# Mutating a minibinder against a NUDIX domain protein

The target was a NUDIX domain-containing protein from the Terrabacteria group. Its binding site consisted mostly of loops, including the N-terminus, and was rich in charged side chains.

Target sequence: MEYFDLYDIDRKKLDRTIERSEQVPKDTYRMVIHVCIFNSKGEMLIQQRQSFKKNNPNKWDVSVAGCSQLGENSRQSAEREVFEEIGYKIDLTNTRPYFTFNFETGYDDVYIIEADLNLNELKLQYEEVQAAKWATKDEILKLMDEDKFINYYKSFIECLFEMKNYRGVLKK

Starting minibinder, 66 residues: SELREEYFADMKELIEKLKEELQNASEGDKEKVLEKYEKKYDKIMEKHPEVAPQIPFTEFLERLFR

Structure prediction before any mutation:
């Protein structure tokens, strides 16, 4: 059974929790993370959801995504999800997210890391993922046009590829 | 890779048979089915150390059925 900590509008952890299936209470927020992994060629690791998943079967998604669990901060959640979904151990102890989105019921911390992973050595959870590959921006945008990728805004994907080497809003 | 394909084939068979046996089992027999498949699951994890994640059977079940 999965439980989530709740946060307030100032991103302070409340002494309140909910279970995964419960509705997020008004004026409270849960924590979601995305981790986008790029290789030295500038390609993003993408994963394909299993055919028997209830939501978005067979669609491709960014490298790793998930929800913070009880007692985790967003860095710990990101580390756990990367290890669980692809078997890769990362250390985000001194890392801030590249950016954070605020959606109606939560905070979404986006991490970008560089790693030249060997696809043949990934430890994929068969119950979650059927495939993984490296993809260029144009390949991802094509998959979106074909309705074969999770339905993010194209501008979000473009932003990830543009900003992977920068922090902040100003180009150097 | 050949190693991942073998791991995936073993897991596909395990999941198909687990779902079938759970569907056909009486409520009183479901615990025995899960015990049988935990043993089979553990053997698959042992067989494929390079490509299989180290996830307990109970956590695997939660993710499979959510």
């Amino acid at each position: 059974m999965e439980y989530f900590d709740l946060y307030d509008i100032d991103r302070k952890k409340l002494d309140r929790t909910i279970e995964r299936s419960e509705q997020v209470p008004k004026d409270t927020y849960r924590m979601v993370i995305h981790v986008c992994i790029f290789n030295s060629k500038g390609e993003m690791l993408i994963q394909q959801r299993q055919s028997f998943k209830k939501n978005n079967p067979n669609k491709w998604d960014v490298s790793v995504a998930g929800c913070s669990q009880l007692g985790e901060n967003s860095r710990q959640s990101a580390e756990r999800e990367v290890f669980e979904e692809i078997g890769y151990k990362i250390d985000l102890t001194n890392t801030r997210p590249y950016f954070t989105f605020n959606f109606e019921t939560g905070y979404d911390d986006v991490y970008i890391i560089e790693a030249d992973l060997n696809l043949n050595e990934l430890k994929l959870q068969y119950e979650e993922v059927q495939a993984a590959k490296w993809a260029t921006k144009d390949e991802i945008l094509k998959l979106m046009d074909e309705d074969k990728f999770i339905n993010y805004y194209k501008s979000f994907i473009e932003c990830l590829f543009e900003m992977k080497n920068y922090r902040g809003v100003l180009k150097k | 890779s050949e190693l991942r394909e073998e791991y995936f084939a073993d897991m596909k068979e395990l999941i198909e048979k687990l779902k079938e046996e759970l569907q056909n089992a009486s409520e009183g027999d479901k615990e025995k089915v899960l015990e049988k498949y935990e043993k089979k699951y553990d053997k698959i994890m042992e067989k494929h150390p390079e490509v299989a994640p180290q996830i307990p059977f109970t956590e695997f079940l939660e993710r499979l059925f959510r």

Nothing here was measured; every structure and outcome is a prediction.

In the starting model, binder helix 1 and the loop before helix 3 lay along target Leu119 to Gln130, while helix 3 reached target Met1, Lys53, Glu84 and Glu127. Each round mutated the template, meaning the best design so far. Residues belong to the binder unless marked as the target's.

## Round 1: Lys12 to Pro, Glu59 to Asp, Leu64 to Val

The predicted call on Lys12 to Pro, Glu59 to Asp and Leu64 to Val was much reduced binding. Lys12 had rested on target Tyr126, Leu64 on target Glu127, and Glu59 near target Glu84. The variant could not be placed reliably. Proline may have disrupted helix 1, but its effect was not isolated.

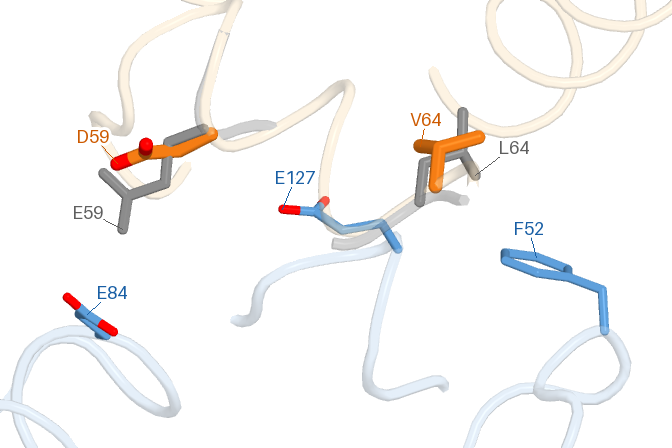
Leu64 to Val and Glu59 to Asp laid onto the template's pose, with old side chains gray, new ones orange, and target Phe52, Glu84 and Glu127 blue. In every panel, a dashed line is a polar contact in that particular model; the text follows the consensus of the predictions, so the two can differ.

## Round 2: Ala52 to Ser, Arg63 to Glu, Leu64 to Phe

With Ala52 to Ser, Arg63 to Glu and Leu64 to Phe, modelled engagement waned sharply. Arg63 had formed a salt bridge with target Glu84, so reversing its charge may have caused repulsion. With no dependable pose, the other two mutations remained suspects as well.

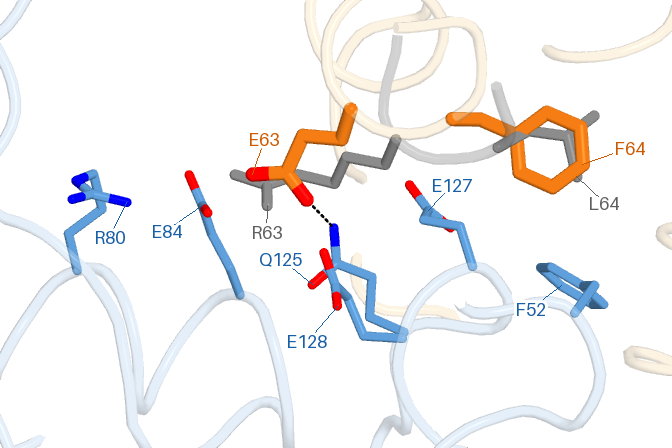
Arg63 to Glu and Leu64 to Phe near target Phe52, Glu84 and Glu127.

## Round 3: Phe60 to Tyr

Phe60 to Tyr gave a much worse predicted binder. The ring still lay against target Glu127 and added a hydrogen bond to it. However, Tyr7 lost its bond to the backbone of target Leu124, and Ile15 and Pro53 came away from target Tyr126 and Gln125. Accommodating the hydroxyl apparently cost more than it gained.

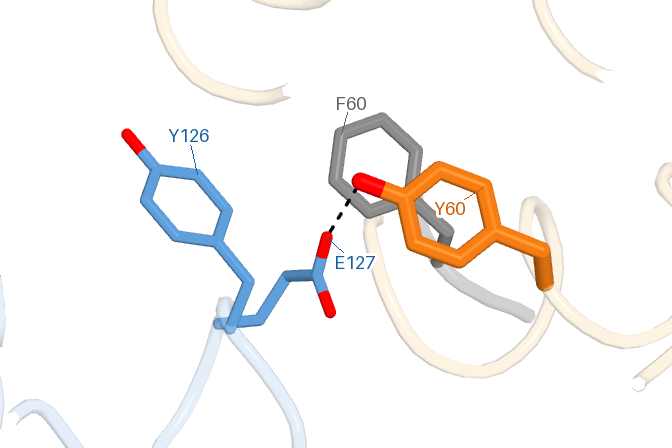
Phe60 to Tyr beside target Tyr126 and Glu127.

## Round 4: Tyr7 to Gln, Val51 to Ala, Arg63 to Asn

For Tyr7 to Gln, Val51 to Ala and Arg63 to Asn, the prediction was far weaker binding, with no trustworthy pose. Val51 had only grazed the target. Likelier causes were replacing Tyr7, which had bonded to target Leu124, and removing the charge that paired with target Glu84.

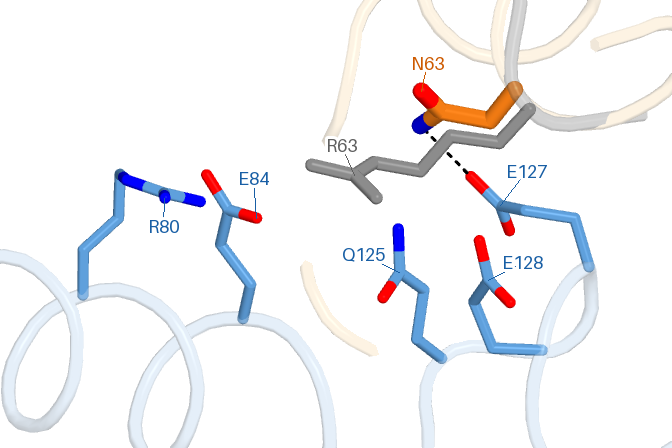
Arg63 to Asn among target Arg80, Glu84, Glu127 and Glu128.

## Round 5: Arg63 to Tyr

Predicted engagement fell steeply with Arg63 to Tyr alone, and the binder's placement became uncertain. This isolated the position shared by rounds 2 and 4. A long, positive side chain plausibly suited the nearby target glutamates in a way that Glu, Asn and Tyr could not.

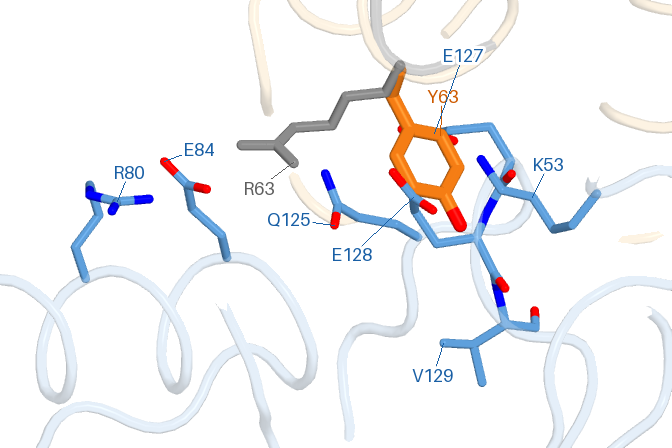
Arg63 to Tyr laid onto the template's pose, near target Lys53, Glu84 and Glu128.

## Round 6: Lys12 to Leu

Lys12 to Leu was computed to be a far poorer binder, without a settled pose. Leucine favors helices, so helix breaking was an unlikely cause. Lysine's charge may have mattered, but its contact with target Tyr126 did not explain so large a loss.

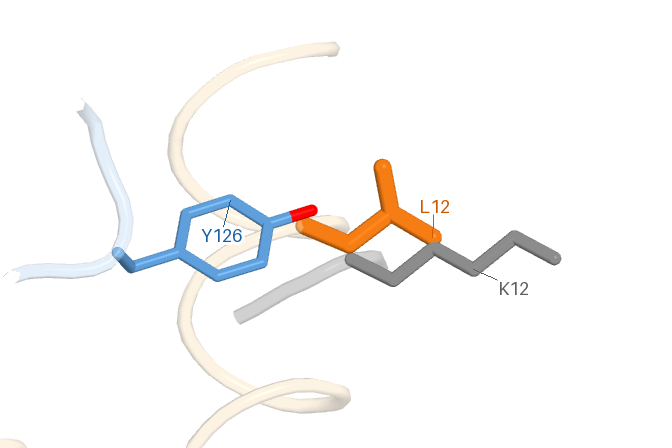
Lys12 to Leu beside target Tyr126.

## Round 7: Arg66 to Val

The predicted call on Arg66 to Val was enhanced binding, and it became the template. Arg66 had formed salt bridges with target Glu2 and Glu128 but sat against the positive target Arg20. Valine only brushed that area.

Arg63 switched its salt bridge from target Glu84 to target Glu2, itself nearing target Arg20, and Tyr7 gained a bond to the backbone of target Tyr126. Lys12 and Leu64 eased off target Tyr126 and Glu127. Less repulsion at the tail, these rearrangements, or both may have outweighed the lost bridges.

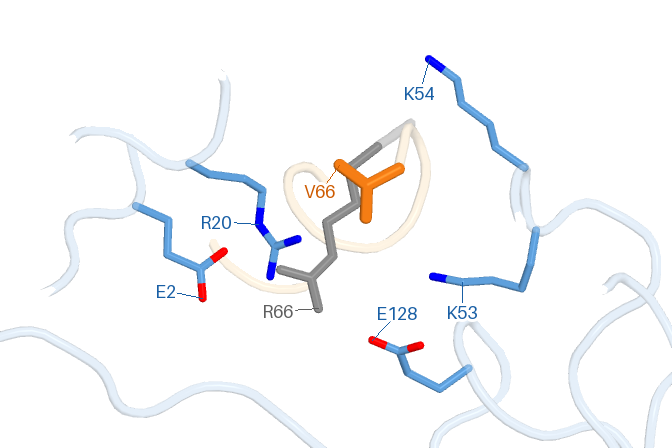
Arg66 to Val with target Glu2, Arg20, Lys53, Lys54 and Glu128.

## Round 8: Lys12 to Ala, Pro49 to Glu, Leu64 to Thr

Modelled engagement dropped heavily with Lys12 to Ala, Pro49 to Glu and Leu64 to Thr. In the template, Pro49's backbone bonded to target Lys123 and Leu64 leaned on target Phe52. A floppier loop or poorer hydrophobic packing could have contributed, but there was no reliable pose to inspect.

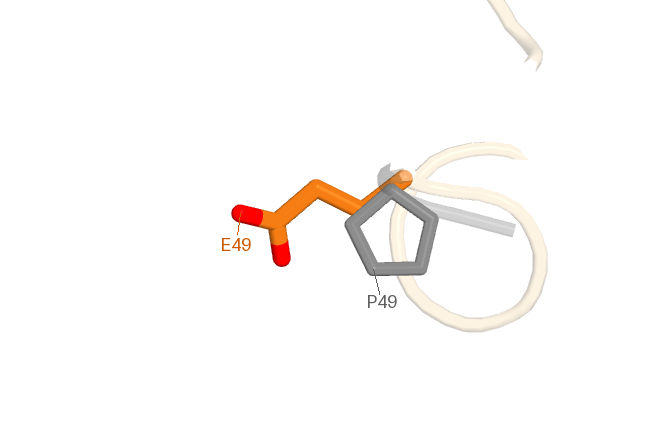
Pro49 to Glu, with no target residue close enough to draw.

## Round 9: Val51 to Ala, Ala52 to Ser, Glu59 to Asn

Val51 to Ala, Ala52 to Ser and Glu59 to Asn made a better predicted binder, and all three were carried forward. Positions 51 and 52 still only skimmed the loop around target Lys123. Asn59 removed a negative charge beside target Glu84, which round 1's Asp had retained. That relief was a plausible cause, though never tested alone.

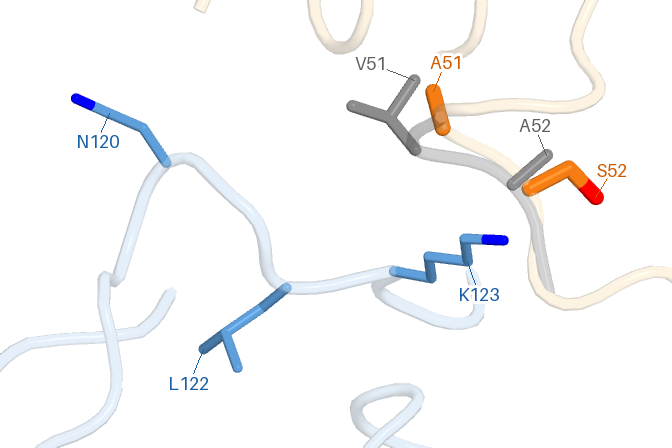
Val51 to Ala and Ala52 to Ser near target Asn120, Leu122 and Lys123.

## Round 10: Glu50 to Met, Pro53 to Val, Phe60 to Leu

For Glu50 to Met, Pro53 to Val and Phe60 to Leu, the prediction was greatly reduced binding and no convincing placement. Glu50 had been peripheral, but Pro53 had nestled against target Lys123, Leu124 and Gln125, and Phe60 against target Glu127. Losing either ring could have spoiled the fit.

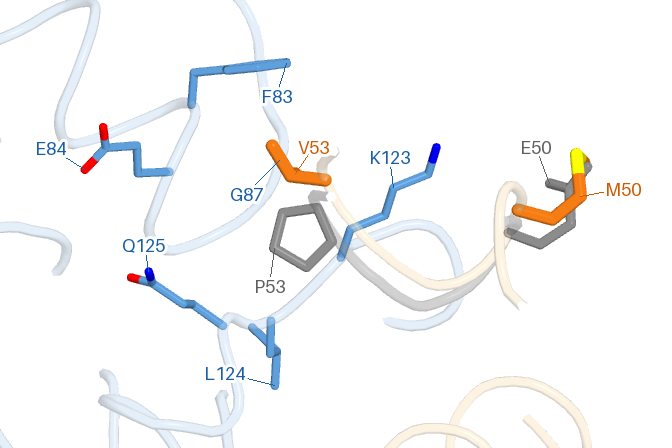
Pro53 to Val and Glu50 to Met near target Lys123, Leu124 and Gln125.

## Round 11: Ser1 to Asn, Glu50 to Lys, Glu62 to Ile

With Ser1 to Asn, Glu50 to Lys and Glu62 to Ile, predicted engagement intensified, giving a new template. Asn1 hydrogen-bonded to the backbone of target Asn120, which serine had hardly reached, while Lys50 stayed peripheral. Ile62 gave up a bond to target Met1 but replaced a like-charge encounter with target Glu2 by packing against it. Position 1, position 62 or both may have helped.

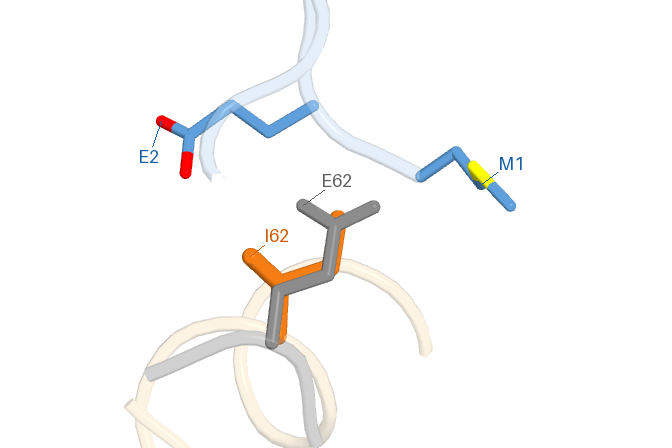
Glu62 to Ile beside target Met1 and Glu2.

## Round 12: Gln23 to Ala, Tyr37 to Phe, Glu38 to Lys

Gln23 to Ala, Tyr37 to Phe and Glu38 to Lys were together predicted to be about neutral, and were not kept. None of these positions held a consistent target contact before or after.

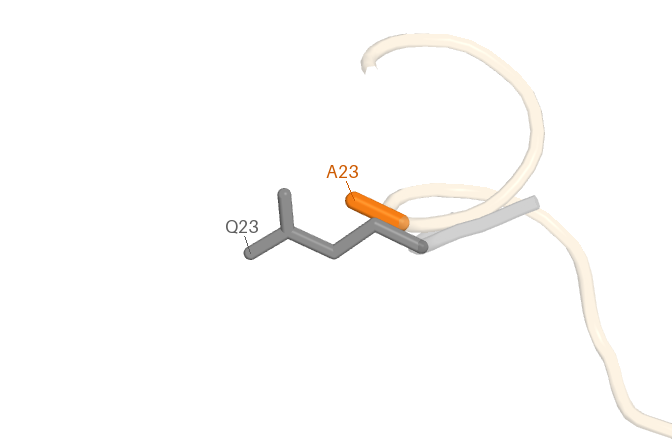
Gln23 to Ala, with no target residue in drawing range.

## Round 13: Phe8 to Leu

The predicted call on Phe8 to Leu was much weaker binding, with the pose unresolved. The ring had spanned target Leu124, Tyr126 and Gln130. Leucine, though hydrophobic, probably lacked the broad, flat face needed to cover them.

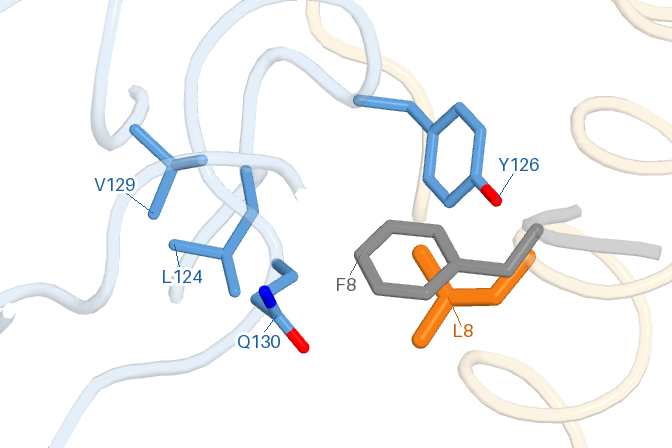
Phe8 to Leu with target Leu124, Tyr126, Val129 and Gln130.

## Round 14: Tyr37 to Phe

Modelled engagement persisted essentially unchanged with Tyr37 to Phe alone, so the template stood. Neither ring made lasting contact with the target from helix 2, consistent with round 12.

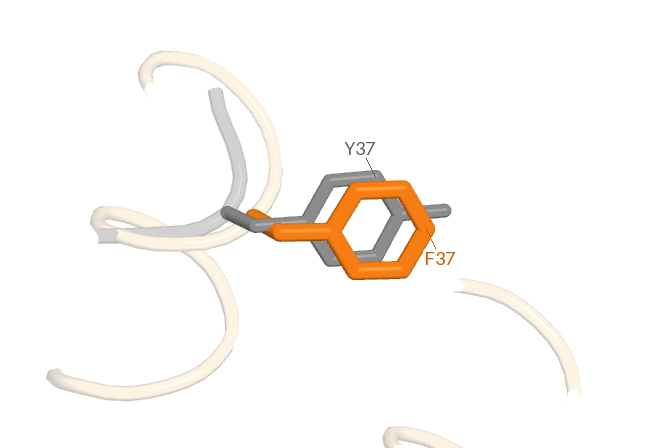
Tyr37 to Phe, with no target residue near enough to show.

## Round 15: Asn1 to Thr, Lys12 to Val, Ser52 to Val

Asn1 to Thr, Lys12 to Val and Ser52 to Val yielded a far worse predicted binder that could not be positioned with confidence. Asn1's bond to target Asn120 may have been lost, and valine suits helices poorly, but the effects could not be separated.

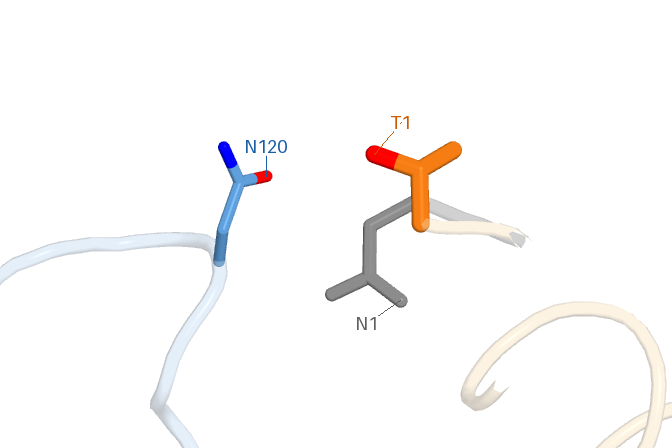
Asn1 to Thr laid onto the template's pose, beside target Asn120.

## Round 16: Phe8 to Tyr

For Phe8 to Tyr, the prediction was sharply reduced binding. Tyrosine stayed against target Tyr126 and Gln130 and bonded to the backbone of target Val129. But it no longer packed against target Leu124, and Tyr7 lost its bond there. As in round 3, an added hydroxyl seemed to unseat more valuable contacts.

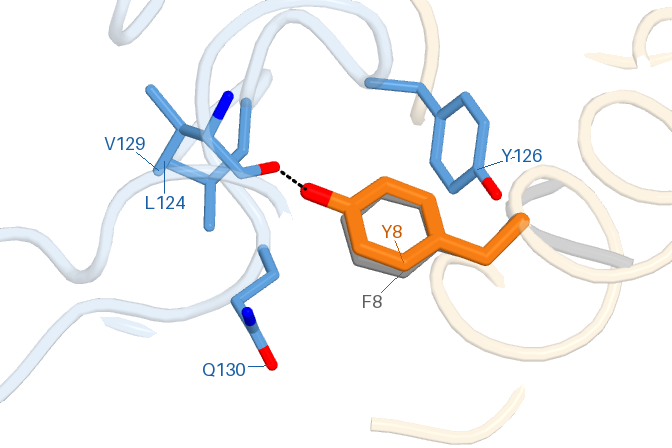
Phe8 to Tyr with target Leu124, Tyr126, Val129 and Gln130.

## What this target wants from a binder

The best design came from round 11 and was predicted to bind far better than the start, with a confidently modelled interface. It carried Ser1 to Asn, Glu50 to Lys, Val51 to Ala, Ala52 to Ser, Glu59 to Asn, Glu62 to Ile and Arg66 to Val.

Final sequence: NELREEYFADMKELIEKLKEELQNASEGDKEKVLEKYEKKYDKIMEKHPKASPQIPFTNFLIRLFV

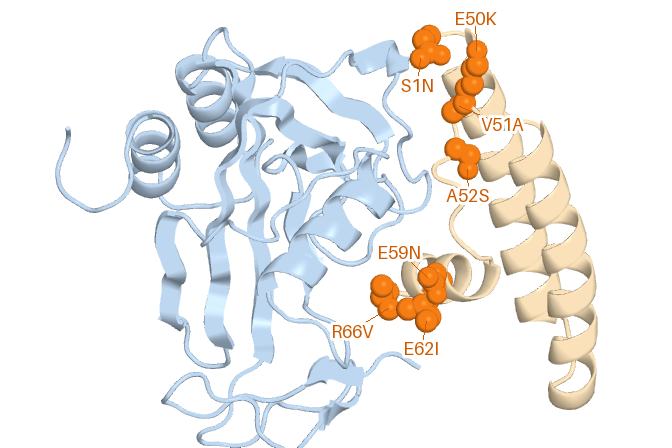
The final complex, with the target pale blue, the binder pale orange and mutated side chains as orange spheres.

The predictions favor a binder that grips the backbone from target Leu119 to Tyr126, using hydrogen bonds from Asn1, Arg4, Tyr7 and the Pro49 backbone. Hydrophobic packing supports these, with Phe8, Met11 and Ile15 around target Tyr126, Pro53 and Ile55 on target Gln125, Phe60 on target Glu127, and Leu64 on target Phe52.

Single mutations argue for phenylalanine at 8 and 60, lysine at 12, arginine at 63, and valine over arginine at 66. Arg63 ended up bridging target Glu2 and Glu128. Less directly, the predictions favor neutral residues at 59 and 62, which face target glutamates. They disfavor shrinking Phe8, removing Arg63's charge, or adding a hydroxyl to either interface phenylalanine, even when it gains a hydrogen bond.